Design review: a nanobody against a plant cysteine proteinase inhibitor

The target is a cysteine proteinase inhibitor from a flowering plant, or possibly one domain of it.

Target sequence: MLQAVATNDPVVQDAADHAVKTIQQRSNSLLPYELKEIVHANAEVLEDFAKLNMVLKVKRGDKEEKFEVEVHHKNEGTYHVNHMEQDHS

Starting nanobody (VHH), 120 residues: EVQLVESGGGLVQAGGSLRLSCAASGFISSSDNFYWYRQAPGKEREWVAAIFFKSFRTYADSVKGRFTISRDNSKNTVYLQMNSLKPEDTAVYYCNVRRPVGPNSSNEYWGQGTQVTVSS

Computed backbone of the complex, before any changes:
């Protein structure tokens, strides 16, 4: 069951930083993405990994973009973005 | 309210080991997350290890494979086992507990710190 986690938690911040790198890689953008805010974070610990669902505000140049991400932290010690979706409203 | 007291710091030669303890007074709930931080002279305090949601343990890259966080549920005590110590591990080590109080808010409790000095 997913439970809310404070957005200033170091585990959440580490996961969000990884997710922003993945957003950069998939975007083909030459402009850097910067994490502006973790709007919301939920986590669930499963047997061999943690699943983190986050809503992130990022900045690319002058634009602010919003992403919904699901990040897994697995036994290999790295974060994997399992799903991400840009919120276009 | 939670009060935290660290112990186990000291002087050790490079390659050596130490085990730090963090004794918590008061009730520790399953929603509390446990962290070790450290601060070297002239540097910002940095996160080292966490027990997240009772049992998920994760570490900063600089200590993976060398440090292990654990807890003894019967004693309200969290440990940091530090192996293969290096001079760059020299720092004051702090225990930290975060207790959620709202969707984006936690109460934080900190210990006073324990000094670890690793000589070459």
């Amino acid at each position: 069951m997913l439970q809310a986690v404070a957005t200033n938690d170091p585990v959440v911040q580490d996961a969000a930083d990884h997710a922003v790198k993945t957003i950069q890689q998939r975007s083909n953008s030459l402009l850097p993405y910067e994490l502006k805010e973790i709007v919301h974070a939920n986590a669930e610990v499963l047997e061999d990994f943690a699943k983190l669902n986050m809503v992130l505000k990022v900045k690319r140049g002058d634009k602010e973009e919003k992403f919904e991400v699901e990040v897994h932290h697995k036994n290999e010690g790295t974060y994997h973005v399992n799903h991400m979706e840009q919120d276009h409203s | 309210e939670v009060q935290l007291v660290e112990s186990g710091g000291g002087l050790v030669q490079a390659g050596g080991s130490l085990r730090l303890s963090c004794a918590a007074s008061g009730f520790i709930s399953s929603s509390d997350n446990f962290y070790w931080y450290r601060q070297a002279p002239g540097k910002e305090r940095e996160w080292v290890a966490a027990i997240f949601f009772k049992s998920f343990r994760t570490y900063a890259d600089s200590v993976k494979g060398r440090f292990t966080i654990s807890r003894d549920n019967s004693k309200n005590t969290v440990y940091l086992q530090m192996n293969s110590l290096k001079p760059e591990d020299t720092a004051v080590y702090y225990c930290n507990v975060r207790r959620p109080v709202g969707p984006n808010s936690s109460n934080e409790y900190w210990g006073q710190g324990t000094q670890v000095t690793v000589s070459s």

The site on the target spans a helix (Pro10, Val11, Asp14), neighbouring strands (including Ala43, Val45, Ala50, Leu52 and His73) and loops (including Val5, Asp9, Phe49 and Asn75). Numbering runs sequentially along each chain, without an antibody scheme. All structures and binding outcomes here are computer predictions, not measurements. Each mutant is made from the incumbent, the best binder so far, and compared with it.

1. With R98K/N104D, the binder is predicted to bind far less strongly. In the incumbent, these CDR3 residues hydrogen-bond to the target's backbone, Arg98 at Asn8 and Asn104 at Thr7, and Arg98 also rests against the target's Pro10. Lysine offers fewer hydrogen-bond donors, and aspartate's side chain none. The mutant has no reliable pose, and the two effects cannot be separated.

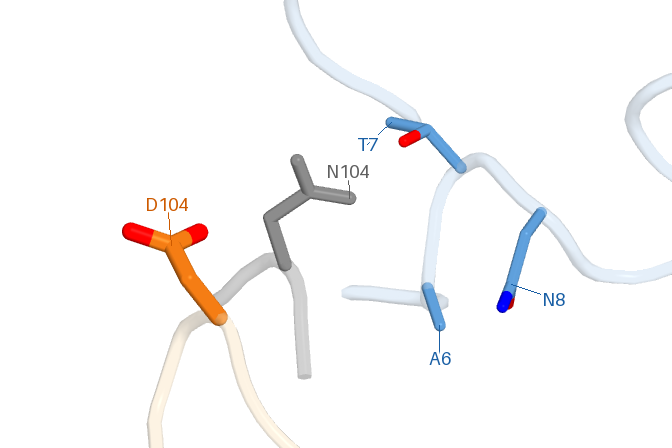
N104D overlaid on the earlier pose, with the old side chain gray, the new one orange and the target's Ala6, Thr7 and Asn8 blue. Throughout, dashed lines are the polar contacts of just the one model drawn; the description keeps to bonds found in a majority of the models.

2. For Y35I, the computed effect on binding is strongly unfavorable. Tyr35 in CDR1 hydrogen-bonds to the target's Asp9 and lies against both Asp9 and Pro10. Isoleucine has neither the hydroxyl nor the ring's reach, which may explain why no convincing complex emerges.

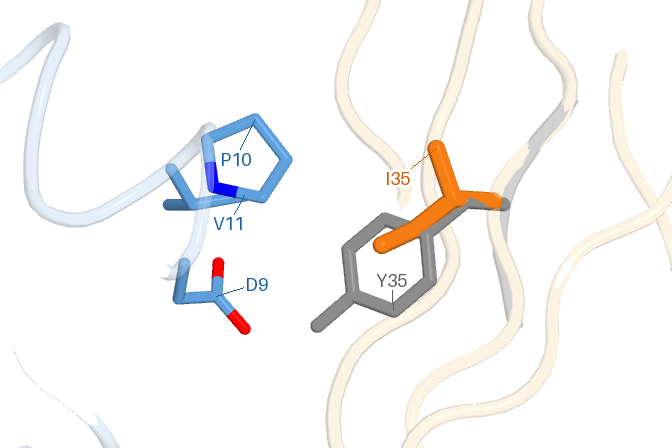
Y35I overlaid on the earlier pose, beside the target's Asp9, Pro10 and Val11.

3. The model suggests that F52M/V101A raises affinity. In CDR2, Phe52 contacts the target's Val5, Val11 and Ala43, whereas Met52 keeps only Val11. The binder gains contacts from Tyr37 to Pro10, Trp47 to Val11 and Arg57 to Glu76, while losing Phe56's contact with Phe49 and Asn104's bond to Thr7. Flexible methionine may let the surfaces settle together, but V101A, with no steady contact before or after, could also contribute. Both mutations carry forward.

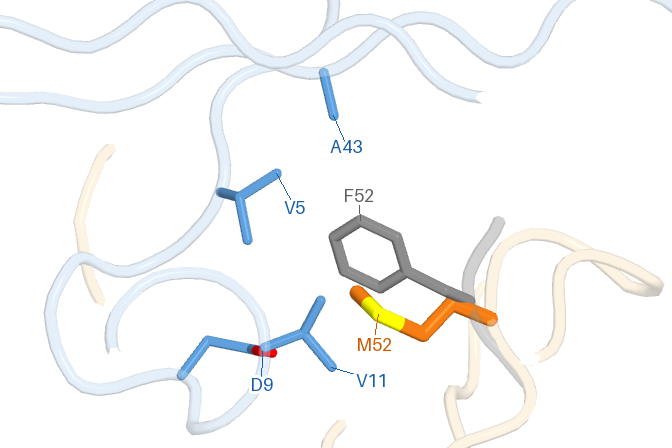
F52M among the target's Val5, Asp9, Val11 and Ala43.

4. E108D yields a looser predicted binder. Glu108 in CDR3 only grazes the target's Asn8, and the shorter aspartate has no stable partner. Elsewhere, the binder's Arg57 loses its salt bridge and other contacts with the target's Glu76. The local change does not explain that loss.

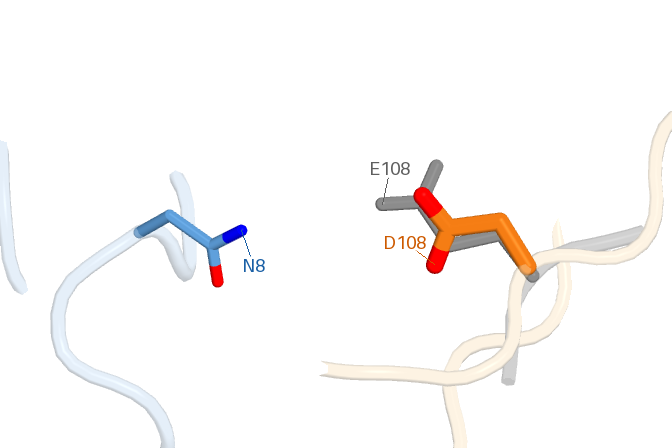
E108D near the target's Asn8.

5. Relative to the incumbent, S55T/N104D leaves the modelled association about the same, and neither mutation is kept. Ser55 in CDR2 brushes the target's Asn75, while Thr55 has no steady contact. Position 104 skims the target's Val5 to Thr7 with either side chain. This tolerance points toward R98K as the problem in mutant 1, although Asn104 still has its hydrogen bond in that earlier background.

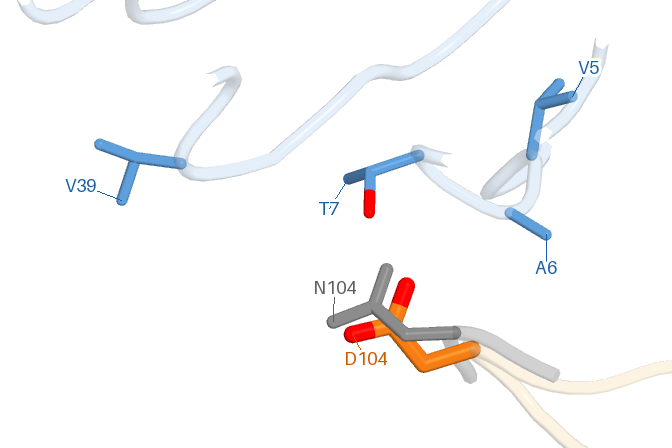
N104D beside the target's Val5, Ala6, Thr7 and Val39.

6. With M52W, binding is expected to be far weaker. Met52 sits against the target's Val11, and the tryptophan mutant finds no dependable pose. A rigid double ring is probably too bulky for a space that accepts methionine or phenylalanine.

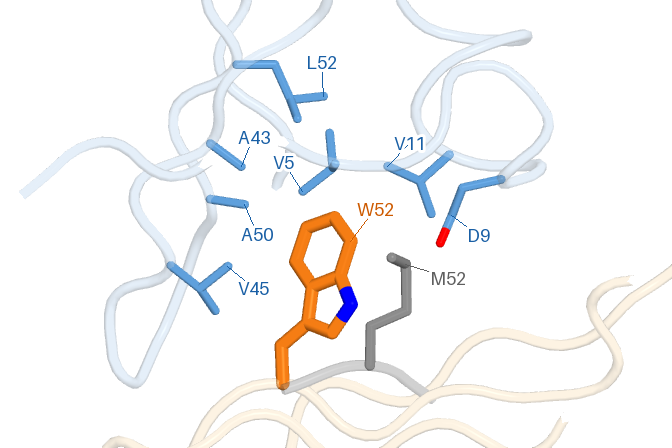
M52W with the target's Val5, Asp9, Val11 and nearby strand residues.

7. For T58F, the predicted effect is favorable. Thr58 in CDR2 touches the target's Val11 and His73 and hydrogen-bonds to the latter. Phenylalanine gives up the bond but keeps both contacts, and its broad nonpolar face plausibly covers them better. The binder's Phe53 gains Val5, Ser55 makes a backbone hydrogen bond to Asn75, and Phe56 trades His73 for Asp48, while some contacts with the target's Glu76 disappear. This mutant becomes the incumbent.

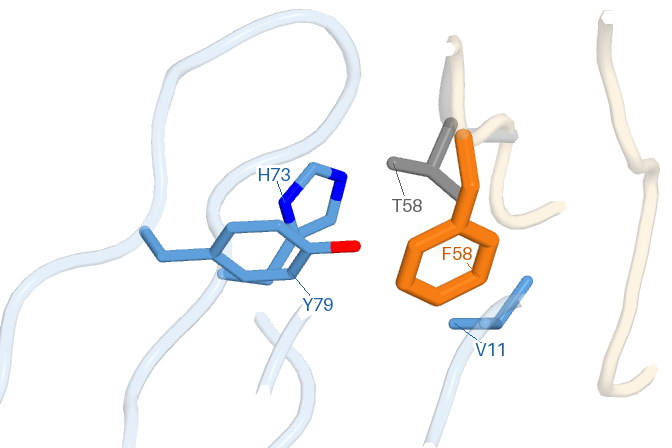
T58F with the target's Val11, His73 and Tyr79.

8. The model suggests that Y35Q/F56R lowers affinity. Gln35 still touches the target's Pro10 but loses Asp9. In CDR2, Phe56 lies over the target's Val45, Asp48, Phe49 and Ala50; arginine keeps the last two and adds hydrogen bonds to His73, Lys74 and Asn75. These new bonds apparently fail to repay what is lost with the two aromatic residues.

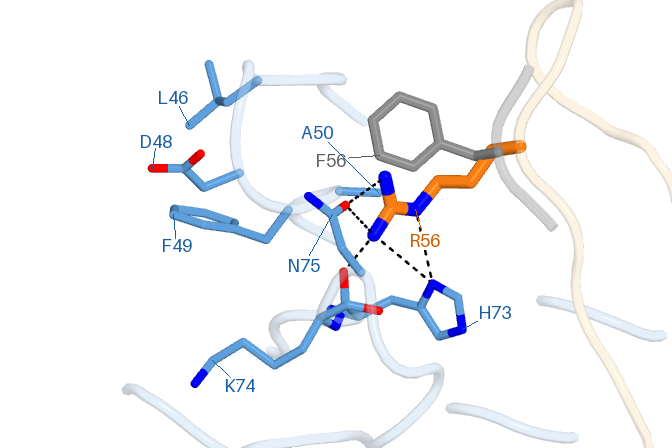
F56R with the target's Asp48, Phe49, Ala50, His73, Lys74 and Asn75.

9. Y35W/S55D yields a much looser binder in the model. Trp35 still lies against the target's Asp9 and Pro10, but without tyrosine's hydrogen bond. Asp55 loses the backbone bond to the target's Asn75, the binder's Arg57 loses its bond to His73, and the pose shifts. Either the larger ring or the new charge could be responsible.

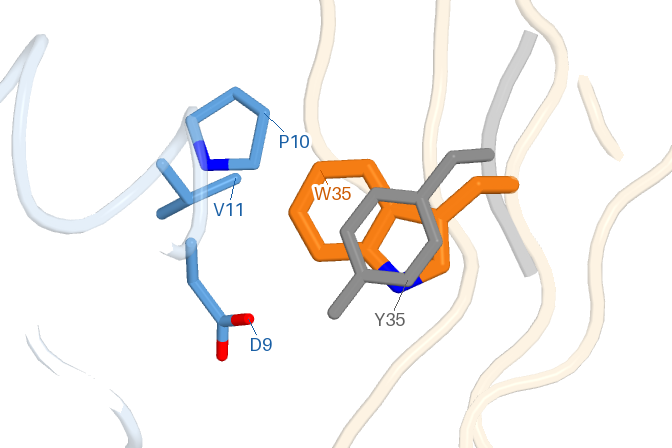
Y35W beside the target's Asp9, Pro10 and Val11.

10. Against the incumbent, Y59F makes little difference to the predicted association and is not retained. Either ring at this CDR2 position makes only glancing contact with the target's Asp14, so the hydroxyl seems dispensable. The binder's Phe53 slips off the target's Val5 without evident cost.

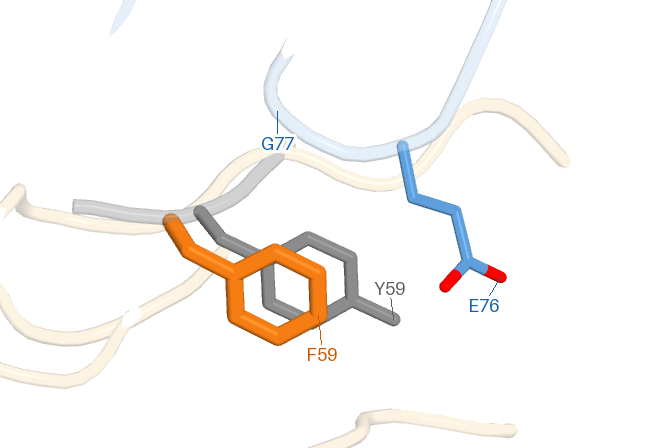
Y59F near the target's Glu76 and Gly77.

11. With F53T/S55R, the binder is expected to bind far less strongly. Phe53 in CDR2 spans a hydrophobic patch formed by the target's Val5, Ala43, Val45 and Ala50, of which threonine reaches only Val45. Arg55 bonds to the backbone of the target's Leu46 in place of the bond to Asn75. Uncovering the patch is a likely cost, though neither mutation is tested alone.

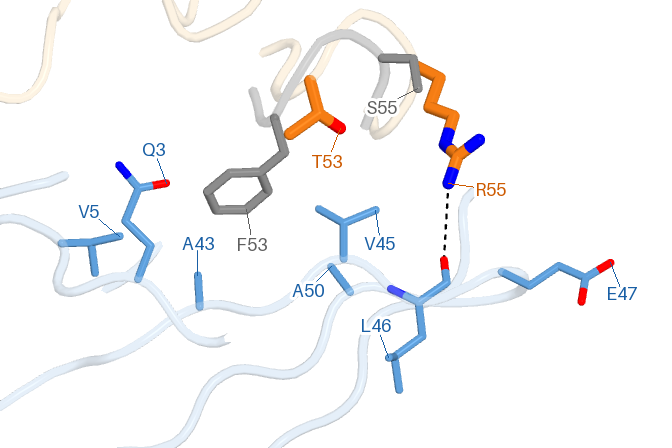
F53T/S55R with the target's Val5, Ala43, Val45, Leu46 and Ala50.

12. For F58I, the computed effect is unfavorable. Isoleucine still meets the target's Val11 and His73, but the neighbouring gains of mutant 7 reverse: the binder's Phe53 leaves Val5, Ser55 loses its bond to Asn75, and Phe56 moves from Asp48 back to His73. Hydrophobicity alone seems insufficient, and the ring's size and shape probably help seat the loop.

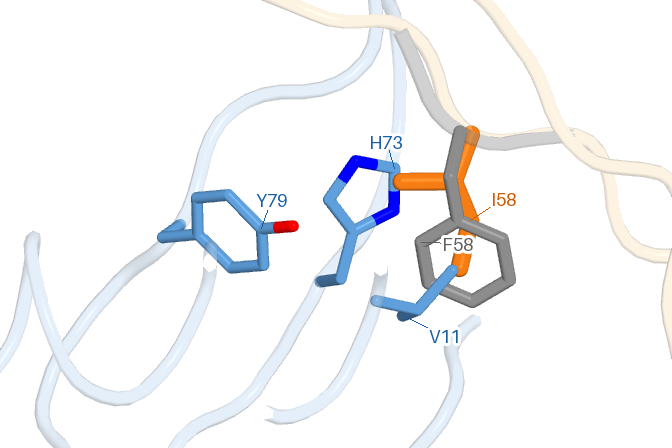
F58I with the target's Val11, His73 and Tyr79.

13. The model suggests that M52H leaves affinity far lower. Histidine keeps the contact with the target's Val11 and adds a hydrogen bond to Asp9. However, the binder's Trp47, Phe53 and Ser55 lose their contacts with Val11, Val5 and Asn75, respectively. A rigid, polar ring seems to unsettle this largely nonpolar region by more than one bond can repay.

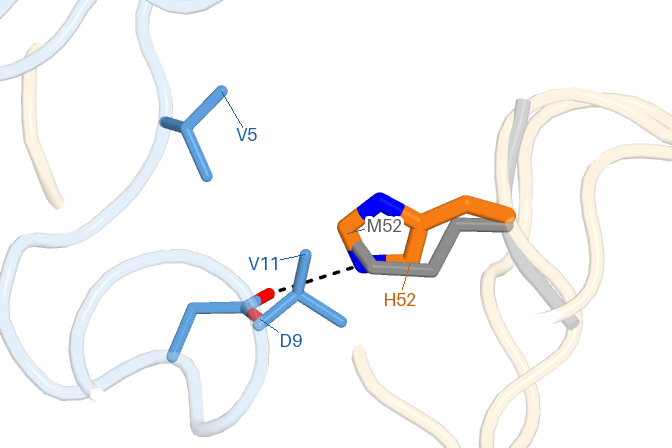
M52H with the target's Val5, Asp9 and Val11.

14. F53I/R98Y yields a far looser predicted binder. Of the target patch under Phe53, isoleucine retains only Val45. Arg98 lightly touches the target's Asn8, Asp9 and Pro10 in the incumbent, while Tyr98 grazes only Asp9. Reduced hydrophobic cover and the loss of a positive charge near Asp9 may both matter.

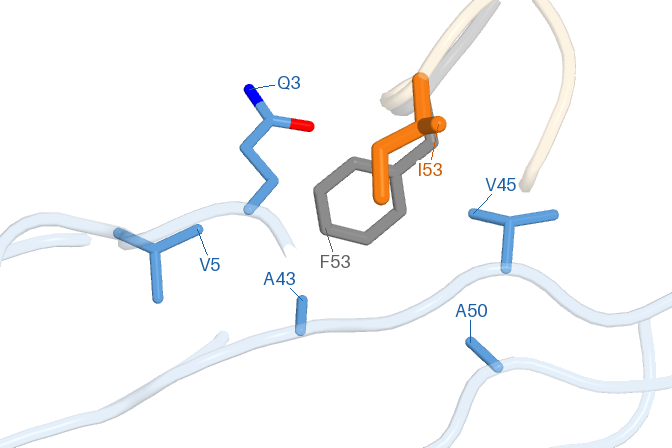
F53I with the target's Gln3, Val5, Ala43, Val45 and Ala50.

15. Relative to the incumbent, Y35R/F56L greatly weakens the modelled association. The mutations replace the binder's ring at the target's Asp9 and Pro10, and its ring over Val45 to Ala50. Arginine could in principle pair with Asp9, but no credible pose appears. The result fits a need for tyrosine at 35 without isolating it.

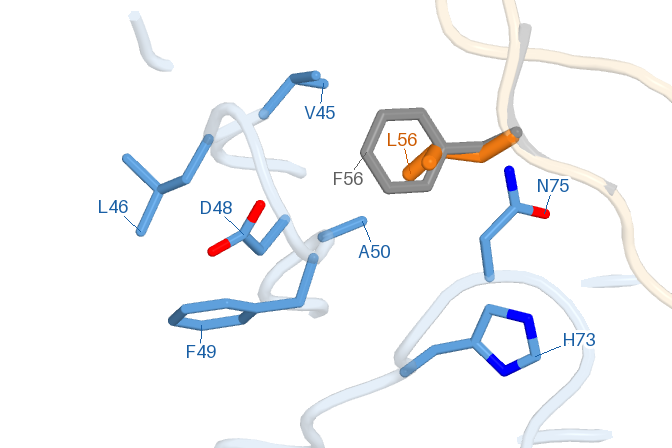
F56L overlaid on the earlier pose, with the target's Val45, Asp48, Phe49, Ala50 and His73.

16. With A50W/F58I, binding is predicted to be far weaker, and no reliable pose is found. The binder's Ala50, in CDR2, just reaches the target's Val11, which Phe58 also contacts. F58I alone costs less, so tryptophan probably adds damage by crowding the space around Val11.

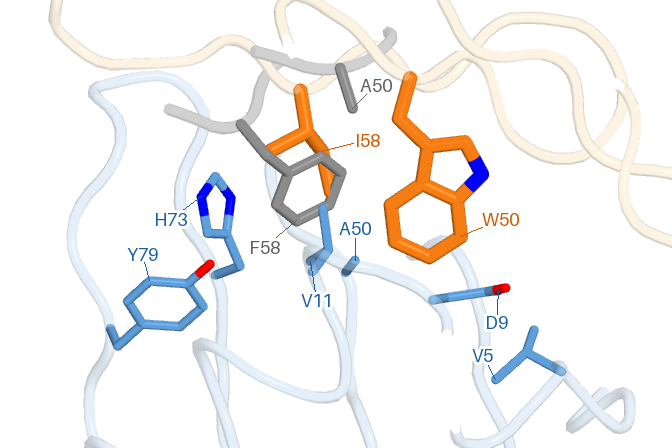
A50W/F58I with the target's Val5, Asp9, Val11, Ala50, His73 and Tyr79.

17. For F53I/Y59R, the predicted effect is unfavorable. Ile53 keeps the target's Ala43 and Val45 but loses Val5 and Ala50. Arg59 forms a salt bridge with the target's Glu76, and the binder's Asn104 regains its bond to Thr7. The drop is smaller than in mutant 14, perhaps because these polar contacts compensate in part or because Arg98 remains.

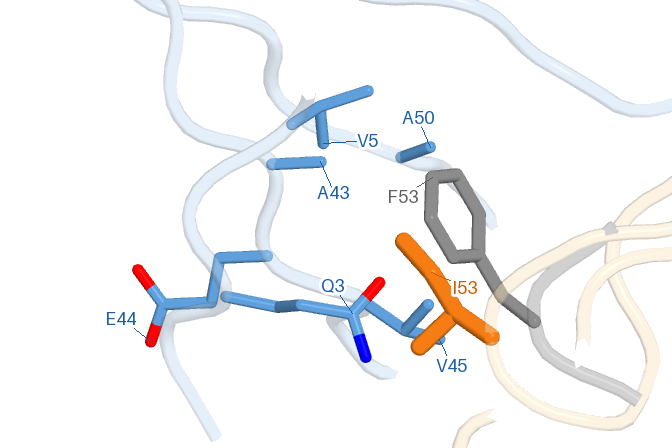
F53I with the target's Val5, Ala43, Glu44, Val45 and Ala50.

18. The model suggests that R57T/P103V raises affinity. Thr57 in CDR2 keeps the backbone hydrogen bonds to the target's His73 and Asn75, and replaces arginine's salt bridge to Glu76 with another hydrogen bond to Asn75. The binder's Phe53 now also reaches the target's Leu52. A short polar side chain may seat the loop more snugly, though P103V could act indirectly through CDR3, despite making no steady contact. Both mutations carry forward.

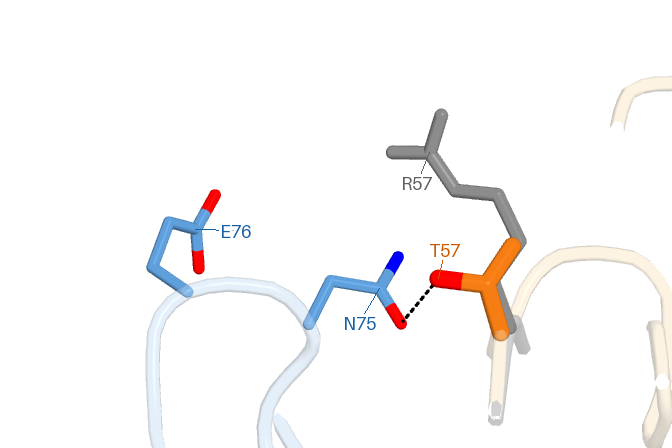
R57T beside the target's Asn75 and Glu76.

19. Y35W/F58R yields a much looser binder in the model, and a different pose. Trp35 leaves the target's Asp9 and Pro10 for Val11 and His73. Those residues, with Tyr79, lie under the incumbent's Phe58, whereas Arg58 ends up against the target's Val45 and Phe49 and bonds to Asn75. Changing both aromatic residues seems to remove what holds the original orientation.

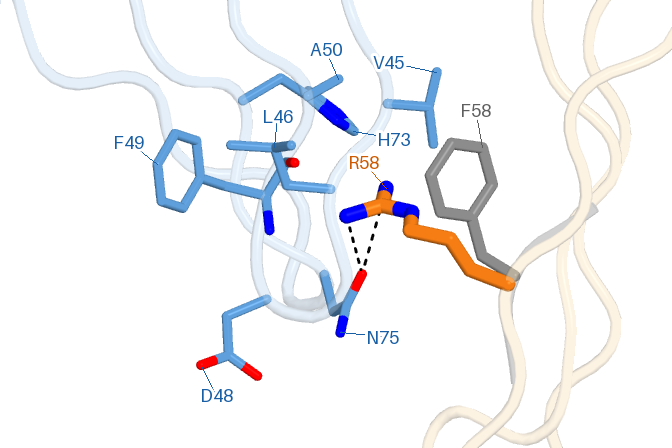
F58R, with the old binder overlaid on the new pose, near the target's Val45, Phe49, His73 and Asn75.

The best design is mutant 18, which carries F52M/R57T/T58F/V101A/P103V. It has a confidently modelled interface and is predicted to bind far better than the starting nanobody.

Final sequence: EVQLVESGGGLVQAGGSLRLSCAASGFISSSDNFYWYRQAPGKEREWVAAIMFKSFTFYADSVKGRFTISRDNSKNTVYLQMNSLKPEDTAVYYCNVRRPAGVNSSNEYWGQGTQVTVSS

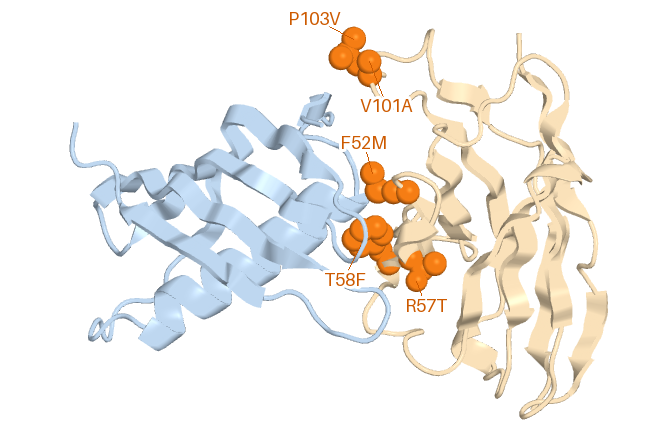
The final complex, with the target pale blue, the binder pale orange and side chains that differ from the start as orange spheres.

For this target, the predictions favor a hydrophobic surface built mainly from CDR2. They favor the binder's Phe53 over the target's Val5, Ala43, Val45, Ala50 and Leu52, and Phe58 against Val11, His73 and Tyr79. Phe56 covers the target's Val45 and Asp48 to Ala50, although its replacements are never tested alone. Around the target's Val11, they favor flexible, nonpolar methionine at binder position 52 and a small residue at 50, with framework Trp47 lying along the helix.

Polar contacts complete the modelled interface. The binder's Tyr35 supplies a ring for the target's Pro10 and a hydrogen bond to Asp9, and every mutant replacing it fares worse. Arg98 forms a salt bridge with the same aspartate in the final design. The backbone at binder positions 55 and 57 bonds to the target's His73 and Asn75 region, where short, polar Ser55 and Thr57 fit. Binder positions 59 and 104 tolerate the conservative changes tried in mutants 10 and 5.

The predictions argue against tryptophan at binder positions 50 or 52, histidine at 52, smaller side chains at 53 or 58, and shortening Glu108. They also discourage giving up the aromatic contacts in exchange for extra hydrogen bonds or salt bridges.